Reading a nanobody interface on the protein ApaG, one variant at a time

The target is the protein ApaG from Pseudomonadota, and the binder is a nanobody of 115 residues. Both are numbered sequentially along the chains shown here, so the nanobody numbers do not follow an antibody scheme.

Target, ApaG: MDSFTTKTYSEITHAIRVSATPFFIDEESSHEQSQYLWAYQIRIENLSPHEVQLKRRHWEILDAYGHKQLIDGDGIIGQQPTIKPGDAIEYTSSAPLPTPSGVMQGYYVMVSNTGEELEVTIPAFSLDSPYQARIIN

Binder, starting design: EVQLVESGGGLVQTGDSLRLSCAASGSPYSFIYMAWFRQAPGKQRELVARVLSSGILNYADFAKVRFTISRDTAKQTVYLQMSSLRPEDTAVYYCAVRTLSGRYWGQGTQVTVSS

The predicted pose of the binder on its target:
Amino acid sequence: MDSFTTKTYSEITHAIRVSATPFFIDEESSHEQSQYLWAYQIRIENLSPHEVQLKRRHWEILDAYGHKQLIDGDGIIGQQPTIKPGDAIEYTSSAPLPTPSGVMQGYYVMVSNTGEELEVTIPAFSLDSPYQARIIN
Amino acid sequence: EVQLVESGGGLVQTGDSLRLSCAASGSPYSFIYMAWFRQAPGKQRELVARVLSSGILNYADFAKVRFTISRDTAKQTVYLQMSSLRPEDTAVYYCAVRTLSGRYWGQGTQVTVSS
């Protein structure tokens, strides 16, 4: 269990709510080797009256040295799920960093059952750990 | 809640190759990684290789050259291709899945490498 308070970040775009909850996994990390692992749980709620299908994802990951990694890919966890009106899906994925902190953000590309392509924002969220710099009084 | 079934272990000769397989039950949406660990008699269980849900691979130093981890996401199956096996690779090999609730283990499959 990490020593920091976890926080859920949320944003609504095109009546689709995306929530992200990051978790630092201390036992899978090594401060000595500068290897830090987070899980992040994503919840995607379809608040619209239309069925949508998740087609692609785009992630931007910024580490504490300012280095940016871009991830562009089809679907999530090898799938392109369809979300009916009023339904939600959840999935958990992971982010390894060489620094004890960072920031993630991005978007999904979804297609509605009307054929419309939608860019759905993933809220920016911090990746925090007990090893990151902090102010001590 | 996650069940893991390993296969492919056995007795082989130094220099042989062997492919381990592990099928996982449960929702792939909850898997943080799938991995192979090993434990020789009297030794601590150690990571061999893992594949993160993002697709990123991590290898132990001893495994980087001789072993390859791969994943079939549709079948929820992870593989370990082991080449140029040495007697030092003799161990019980365990499949593992990590979720937010913890790490789940298979029963293990014995790999024995004779001189």
């Amino acid at each position: 269990m990490d020593s920091f308070t976890t926080k859920t970040y949320s944003e609504i775009t095109h009546a689709i709510r995306v929530s992200a909850t990051p978790f630092f996994i201390d036992e899978e990390s090594s401060h000595e080797q500068s290897q830090y692992l987070w899980a992040y749980q994503i919840r995607i709620e379809n608040l619209s009256p239309h069925e949508v299908q998740l087609k692609r994802r785009h992630w931007e990951i910024l580490d504490a040295y300012g280095h940016k990694q871009l991830i562009d890919g089809d679907g999530i966890i090898g799938q392109q799920p369809t979300i009916k009106p009023g339904d939600a899906i959840e999935y958990t994925s992971s982010a390894p960093l060489p620094t004890p902190s960072g920031v993630m953000q991005g978007y999904y590309v979804m297609v509605s059952n009307t054929g419309e392509e939608l860019e759905v924002t993933i809220p920016a969220f911090s990746l925090d750990s007990p090893y990151q710099a902090r102010i001590i009084n | 809640e996650v069940q893991l079934v390993e296969s492919g272990g056995g007795l082989v000769q130094t220099g042989d190759s062997l492919r381990l397989s592990c099928a996982a039950s449960g929702s792939p949406y909850s898997f943080i990684y799938m991995a192979w660990f090993r434990q020789a008699p009297g030794k601590q269980r150690e990571l061999v290789a893992r594949v993160l849900s993002s697709g990123i691979l991590n290898y132990a130093d001893f495994a980087k050259v001789r072993f390859t981890i791969s994943r079939d996401t549709a079948k929820q199956t992870v593989y370990l291709q082991m080449s140029s096996l040495r007697p030092e690779d003799t161990a019980v090999y365990y499949c593992a899945v990590r979720t937010l609730s913890g790490r789940y283990w298979g029963q293990g499959t014995q790999v024995t490498v004779s001189s």

Every structure described here, and every judgement of better or worse binding, was computed from predicted complexes; nothing was measured in the laboratory.

The site on ApaG is a mixed surface. One part is greasy, built from Phe23, Ile25, Leu37, Ala39, Ile76, Ile77, Pro81 and Pro96. Another is acidic, with Glu27 and Glu28 side by side in a loop. Between them run the strand residues Glu90 to Ser94, which offer polar groups and exposed backbone.

In the starting model, the nanobody met this surface with all three of its CDR loops. In CDR1, Tyr29 packed against the target's Ile77, Gln79, Glu90 and Tyr91, hydrogen-bonded to Gln79, and paired backbone to backbone with Thr92. Nearby, Ile32 packed on Ile25, Ala39 and Thr92, while Tyr33 packed on Glu28 and hydrogen-bonded to it. In CDR2, Leu52 lay against Leu37 and Pro96, Ile56 touched Pro96, and Ser53 hydrogen-bonded to Ser93 and Ser94. Three binder arginines, Arg50, Arg98 and Arg103, formed salt bridges with Glu28, and Arg98 also reached Glu27. In CDR3, Leu100 packed on Phe23 and Thr92. This design was the first incumbent, the running best against which each variant was compared.

The first variant combined Tyr29Gln + Leu52Ile + Arg98Val + Leu100Trp. Its predicted affinity was far lower, and the incumbent stayed. The old side chains had covered the Ile77 and Tyr91 area, the Leu37 and Pro96 patch, the two glutamates and Phe23. The modelled variant settled into no reliable position on ApaG, so there were no new contacts to compare. Replacing Arg98 with valine removed a positive charge that had faced two negative ones, which may have contributed, but four mutations came together and none can be singled out.

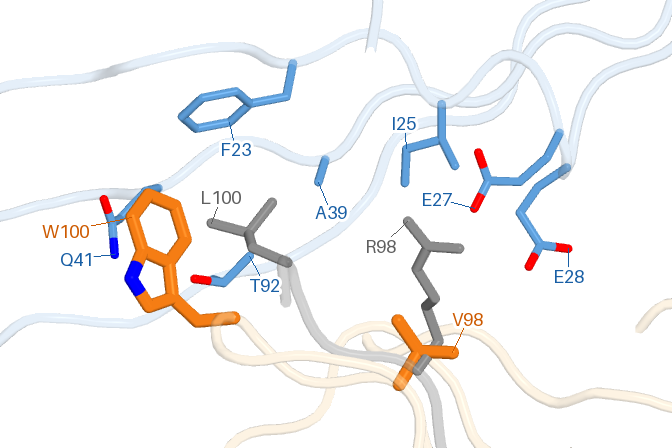
Leu100Trp and Arg98Val, with the old side chains in gray, the new ones in orange and target residues including Phe23, Glu27, Glu28 and Thr92 in blue, the variant being laid onto the earlier design's pose. These views use one predicted model apiece and draw its polar contacts as dashes; the text follows the consensus of the predictions, so the two can differ.

Next came a single mutation in CDR1, Pro28Asp. This variant was predicted to bind far worse, and it was set aside. In the incumbent, Pro28 had sat at the edge of the interface, making only slight contact with the target's Ile77 and Gln79. With aspartate there, the prediction no longer gave a dependable complex. A likely reason is that a negatively charged side chain is poorly suited to a place beside the hydrophobic Ile77.

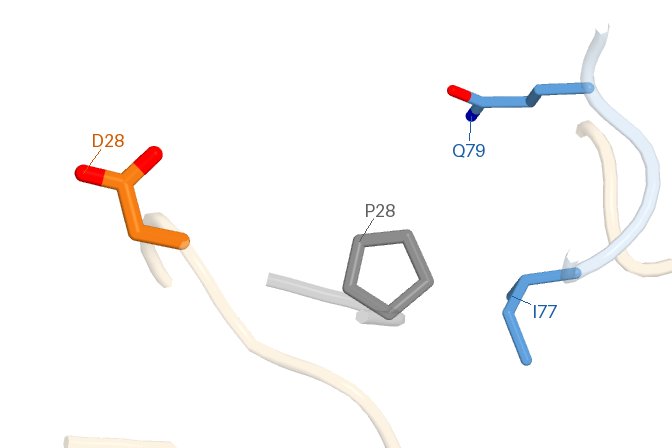
Pro28Asp beside the target's Ile77 and Gln79, with the variant laid onto the earlier design's pose.

The following variant carried Arg50Lys + Ser53Phe + Ile56Gln + Arg98Pro. Again predicted affinity was far lower, leaving the incumbent unchanged. Before the change, Arg50 and Arg98 had bridged to the acidic pair, Ser53 had hydrogen-bonded to Ser93 and Ser94, and Ile56 had packed on Pro96. None of the replacements could be placed with confidence. Arg50Lys kept its positive charge, whereas Arg98Pro lost one, but the model cannot say how much each of the four mutations mattered.

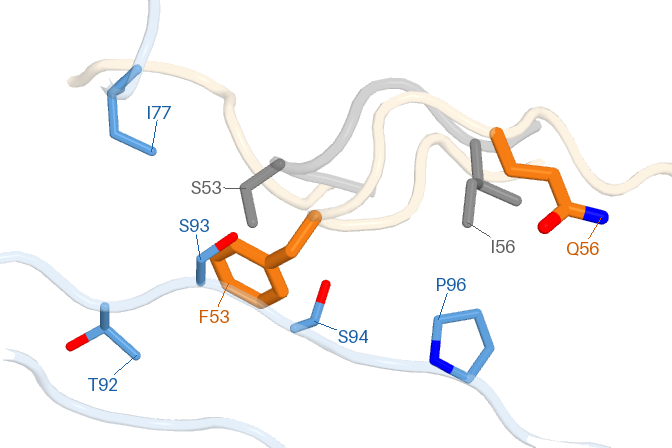
Ser53Phe and Ile56Gln near the target's Ser93, Ser94 and Pro96, with the variant laid onto the earlier design's pose.

Tyr29Phe then tested what the hydroxyl group of Tyr29 contributed. Predicted affinity was about the same, and the incumbent was kept. Phe29 still packed on Ile77, Gln79 and Tyr91 and still paired through its backbone with Thr92, but the hydrogen bond to Gln79 and the packing on Glu90 were gone. The aromatic ring, common to both residues, probably accounts for most of what this position contributed.

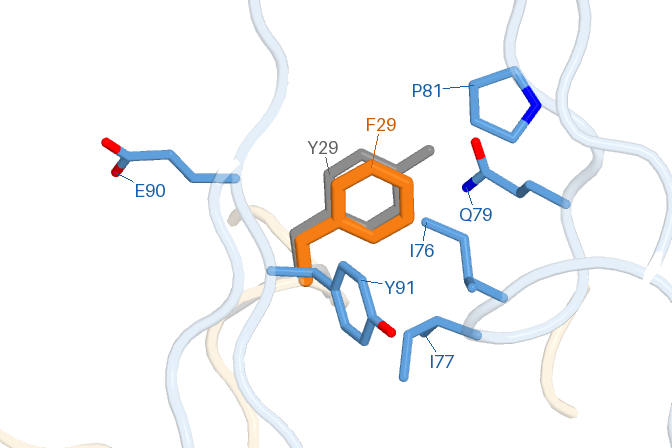
Tyr29Phe against the target's Ile77, Gln79, Glu90 and Tyr91.

The same kind of mutation was made a few residues along, as Tyr33Phe. This variant was predicted to bind better and became the new incumbent. Tyr33 had packed on Glu28 and hydrogen-bonded to it; Phe33 gave up that bond, kept the packing and added contact with Leu37. Elsewhere, Arg98 now packed on Glu28 and Ser53 on Ser93, while Ile32 lost Ile25 and Arg50 lost its salt bridge with Glu28. The gain may reflect a less polar ring suiting the hydrophobic Leu37.

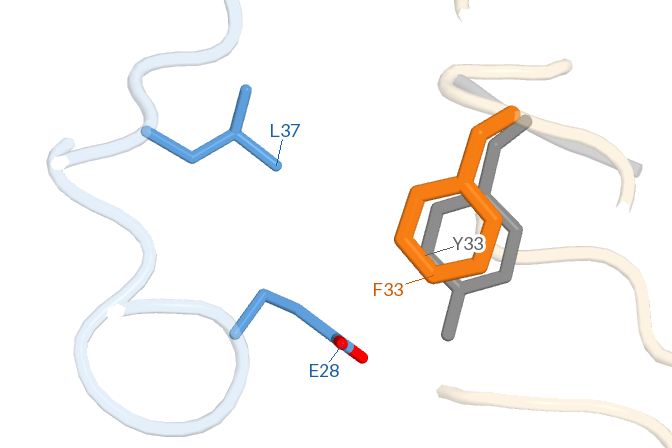
Tyr33Phe beside the target's Glu28 and Leu37.

From this design, Leu100Tyr was tried in CDR3. Its predicted affinity was far lower, so Leu100 stayed. The leucine had packed on Phe23 and Thr92, whereas the tyrosine kept only Phe23. Ile32 regained its contact with Ile25, which evidently did not make up the difference. The larger, more polar side chain may simply suit this spot less well than leucine, though the change in contacts is small for so large a drop.

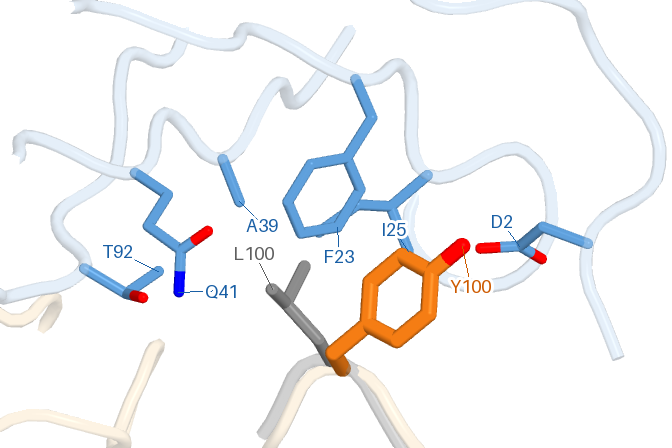
Leu100Tyr near the target's Phe23 and Thr92.

Ser53Ala followed, and the variant was predicted to bind about as well as the incumbent, which was retained. Ser53 had hydrogen-bonded to Ser93 and Ser94, including a bond from its side chain to the backbone of Ser94. Ala53 cannot make side-chain hydrogen bonds and kept only the packing on Ser93. The prediction thus gave those bonds little net value, perhaps because polar groups that lose a partner at an interface can often turn to water instead.

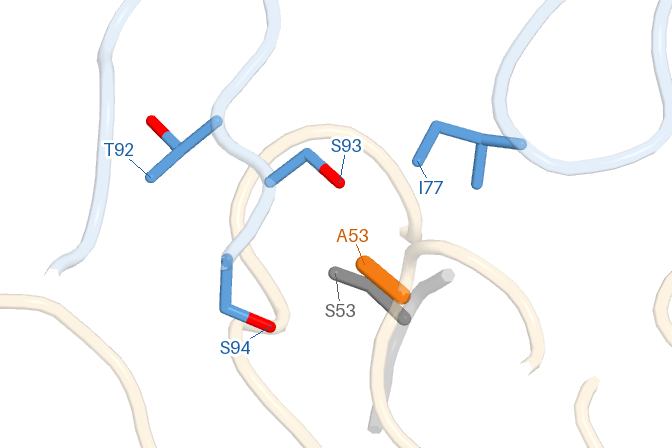
Ser53Ala facing the target's Ser93 and Ser94.

That alanine returned in a combination: Tyr29Trp + Ile32Val + Ser53Ala + Ser54Pro. Predicted affinity was higher, and this variant became the incumbent. Trp29 gave up the hydrogen bond to Gln79 and the contact with Ile77, but packed on Ile76, Pro81, Gln79 and Tyr91 and kept the backbone pairing with Thr92. Val32 packed on Ile25 as well as Ala39. Ala53 now made a hydrogen bond from its own backbone to Ser94, and Pro54 packed on Ser94, where Ser54 had made only passing contact. The broad aromatic surface of tryptophan plausibly helped, but the credit belongs to the four mutations jointly; of these, only Ser53Ala had been seen alone, with no clear effect.

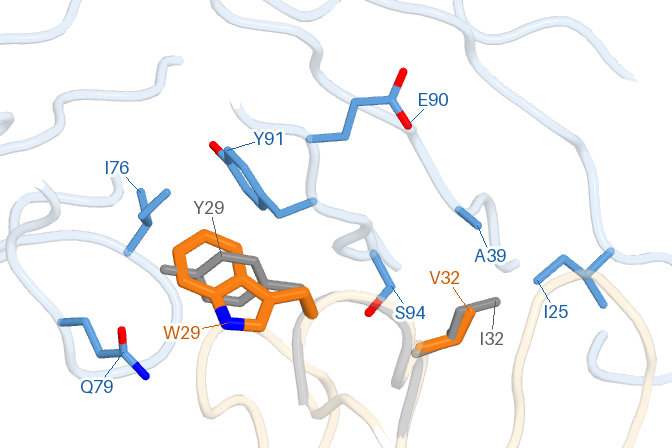
Tyr29Trp and Ile32Val among the target's Ile25, Ala39, Ile76, Gln79 and Tyr91.

Leu52Glu placed a charge in the middle of CDR2. The variant was predicted to bind far worse and was not carried forward. Leu52 had packed on Leu37 and Pro96; Glu52 kept Pro96 but lost Leu37. Ala53 and Pro54 also lost their contacts with Ser94, although Trp29 picked up Ile77. A charged side chain in a hydrophobic patch is the likely problem.

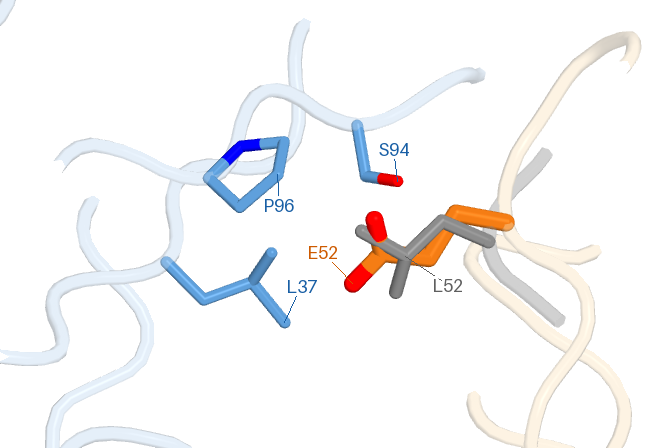
Leu52Glu against the target's Leu37 and Pro96, with Ser94 nearby.

With Arg50Ser, predicted affinity was lower, though the fall was not among the large ones, and the incumbent held. By this stage Arg50 only grazed Glu28 and Leu37, and Ser50 made no lasting contact with the target. Pro28 lost Ile77 and Leu52 lost Leu37 in the same model. Losing a positive charge near the acidic Glu28 may explain part of the decline.

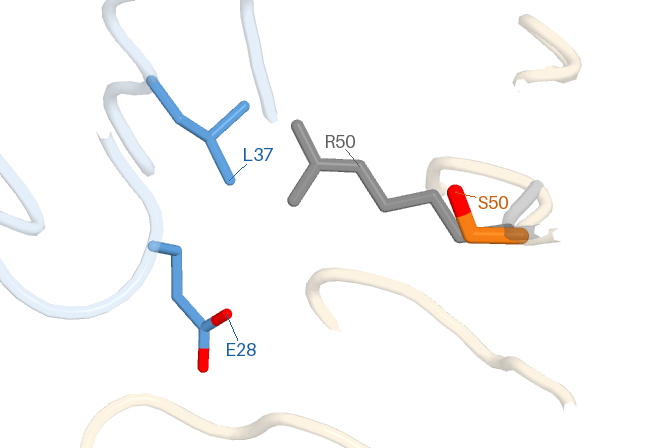
Arg50Ser near the target's Glu28 and Leu37.

Arg98Asn examined the main charged contact of CDR3 by itself. This variant was predicted to bind far worse, and Arg98 was kept. The arginine had packed on Glu27 and Glu28 and formed salt bridges with both, while the asparagine just brushed Glu28. Val32 lost Ile25, and Ala53 lost both its contacts, though Leu52 gained a backbone hydrogen bond to Ser94. Asparagine is polar but uncharged, so it could not replace the attraction to the two glutamates.

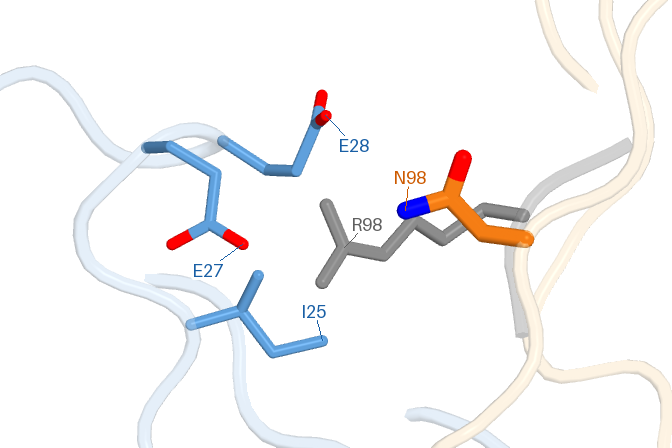
Arg98Asn facing the target's Glu27 and Glu28.

In CDR1, Trp29Arg was next. Predicted affinity was far lower, and the tryptophan remained. Arg29 hydrogen-bonded to Gln79, packed on Tyr91 and preserved the backbone pairing with Thr92, but lost Ile76 and Pro81. Pro28 and Pro54 also lost their packing on Ile77 and Ser94. The new hydrogen bond probably could not repay the loss of a large hydrophobic surface.

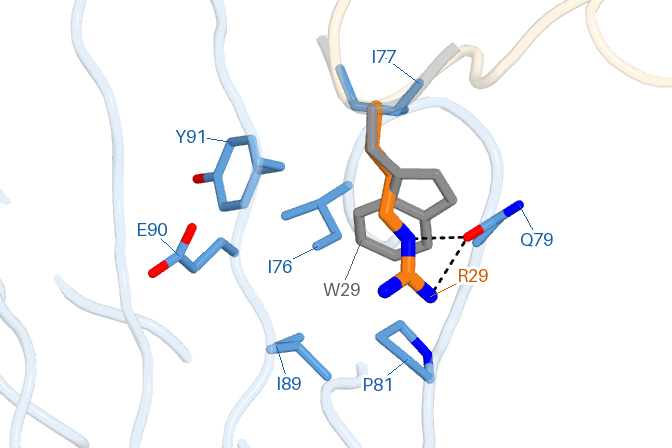
Trp29Arg among the target's Ile76, Gln79, Pro81 and Tyr91.

Pro28Ile revisited the edge of CDR1. This variant was predicted to bind better, and it replaced the incumbent. Both residues packed on Ile77, and the only other listed change was a loss, Arg98 no longer packing on Glu27. The contacts therefore do not explain the gain; they show only that another hydrophobic residue was accommodated beside Ile77.

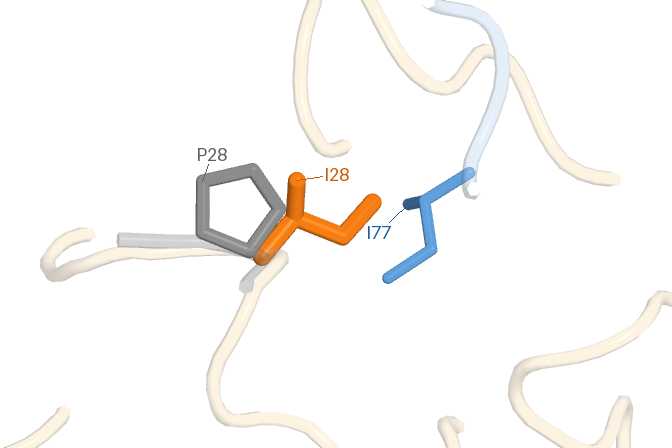
Pro28Ile beside the target's Ile77.

Four mutations were then combined: Trp29Tyr + Phe33Leu + Leu52Asn + Leu100His. The variant was predicted to bind far worse, and the incumbent stood. Trp29, Phe33, Leu52 and Leu100 had together covered much of the hydrophobic surface, from Ile76 and Pro81 across to Leu37, Pro96 and Phe23. No trustworthy complex emerged for the variant. Two of the replacements, asparagine and histidine, put more polar groups where leucines had packed, which may have hurt, but the effects cannot be separated.

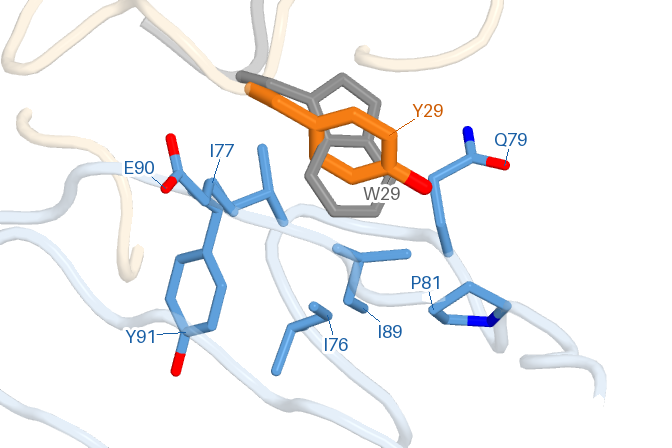
Trp29Tyr near the target's Ile76, Gln79, Pro81 and Tyr91.

Finally, Arg98Lys exchanged one positive side chain for another. Predicted affinity was about the same, so the incumbent was kept. Arg98 had packed on Glu28 and bridged to it; Lys98 did both and also formed a salt bridge with Glu27. The retained positive charge probably explains why so little changed.

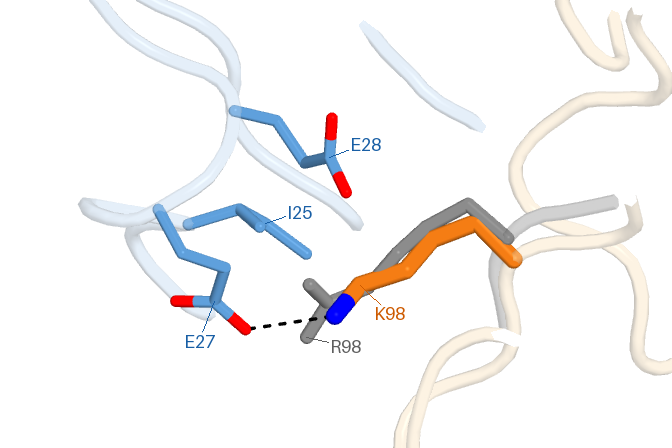
Arg98Lys facing the target's Glu27 and Glu28.

The best design overall was therefore the one carrying Pro28Ile + Tyr29Trp + Ile32Val + Tyr33Phe + Ser53Ala + Ser54Pro relative to the start. Its predicted affinity was far higher than that of the starting design, and its modelled interface was a confident one.

Binder, final design: EVQLVESGGGLVQTGDSLRLSCAASGSIWSFVFMAWFRQAPGKQRELVARVLAPGILNYADFAKVRFTISRDTAKQTVYLQMSSLRPEDTAVYYCAVRTLSGRYWGQGTQVTVSS

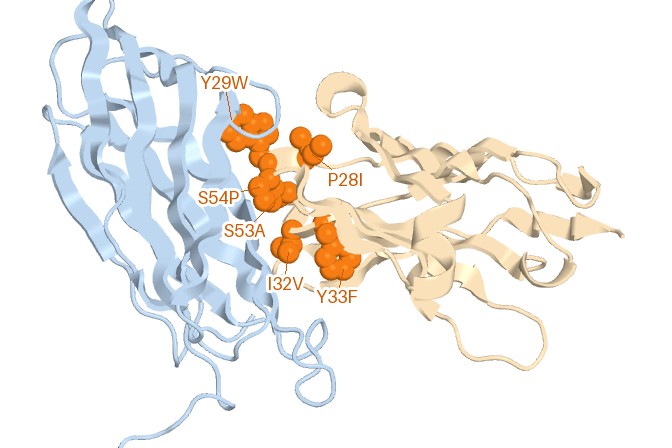
The whole final complex, with ApaG in pale blue, the nanobody in pale orange, and the side chains that differ from the start shown as orange spheres.

Taken together, the predictions favor a binder that offers ApaG a hydrophobic face with a positive charge at its side. Position 29 wants a large aromatic residue over Gln79 and Tyr91: tyrosine and phenylalanine were about equal, tryptophan came in with an improved combination, and arginine fared badly. Position 28, next to Ile77, favors a hydrophobic residue and not aspartate. At position 33, phenylalanine was preferred to tyrosine, against Glu28 and Leu37. Leu52 and Leu100 are best left as leucine, since glutamate at 52 and tyrosine at 100 were each costly alone; the other replacements there were tried only in combinations.

Position 98 needs a positive charge facing Glu27 and Glu28, and either arginine or lysine will serve. Arg50 seems worth keeping, though its role is smaller and its contacts are slight. Arg103 also bridges to Glu28 but was never varied, so its importance is untested. Position 53 tolerates a small residue, serine or alanine, beside Ser93 and Ser94, while the value of Val32 and Pro54 was never isolated. What to avoid is clearest where single mutations tested it: negative charge at 28 or 52, positive charge at 29, and loss of the positive charge at 98.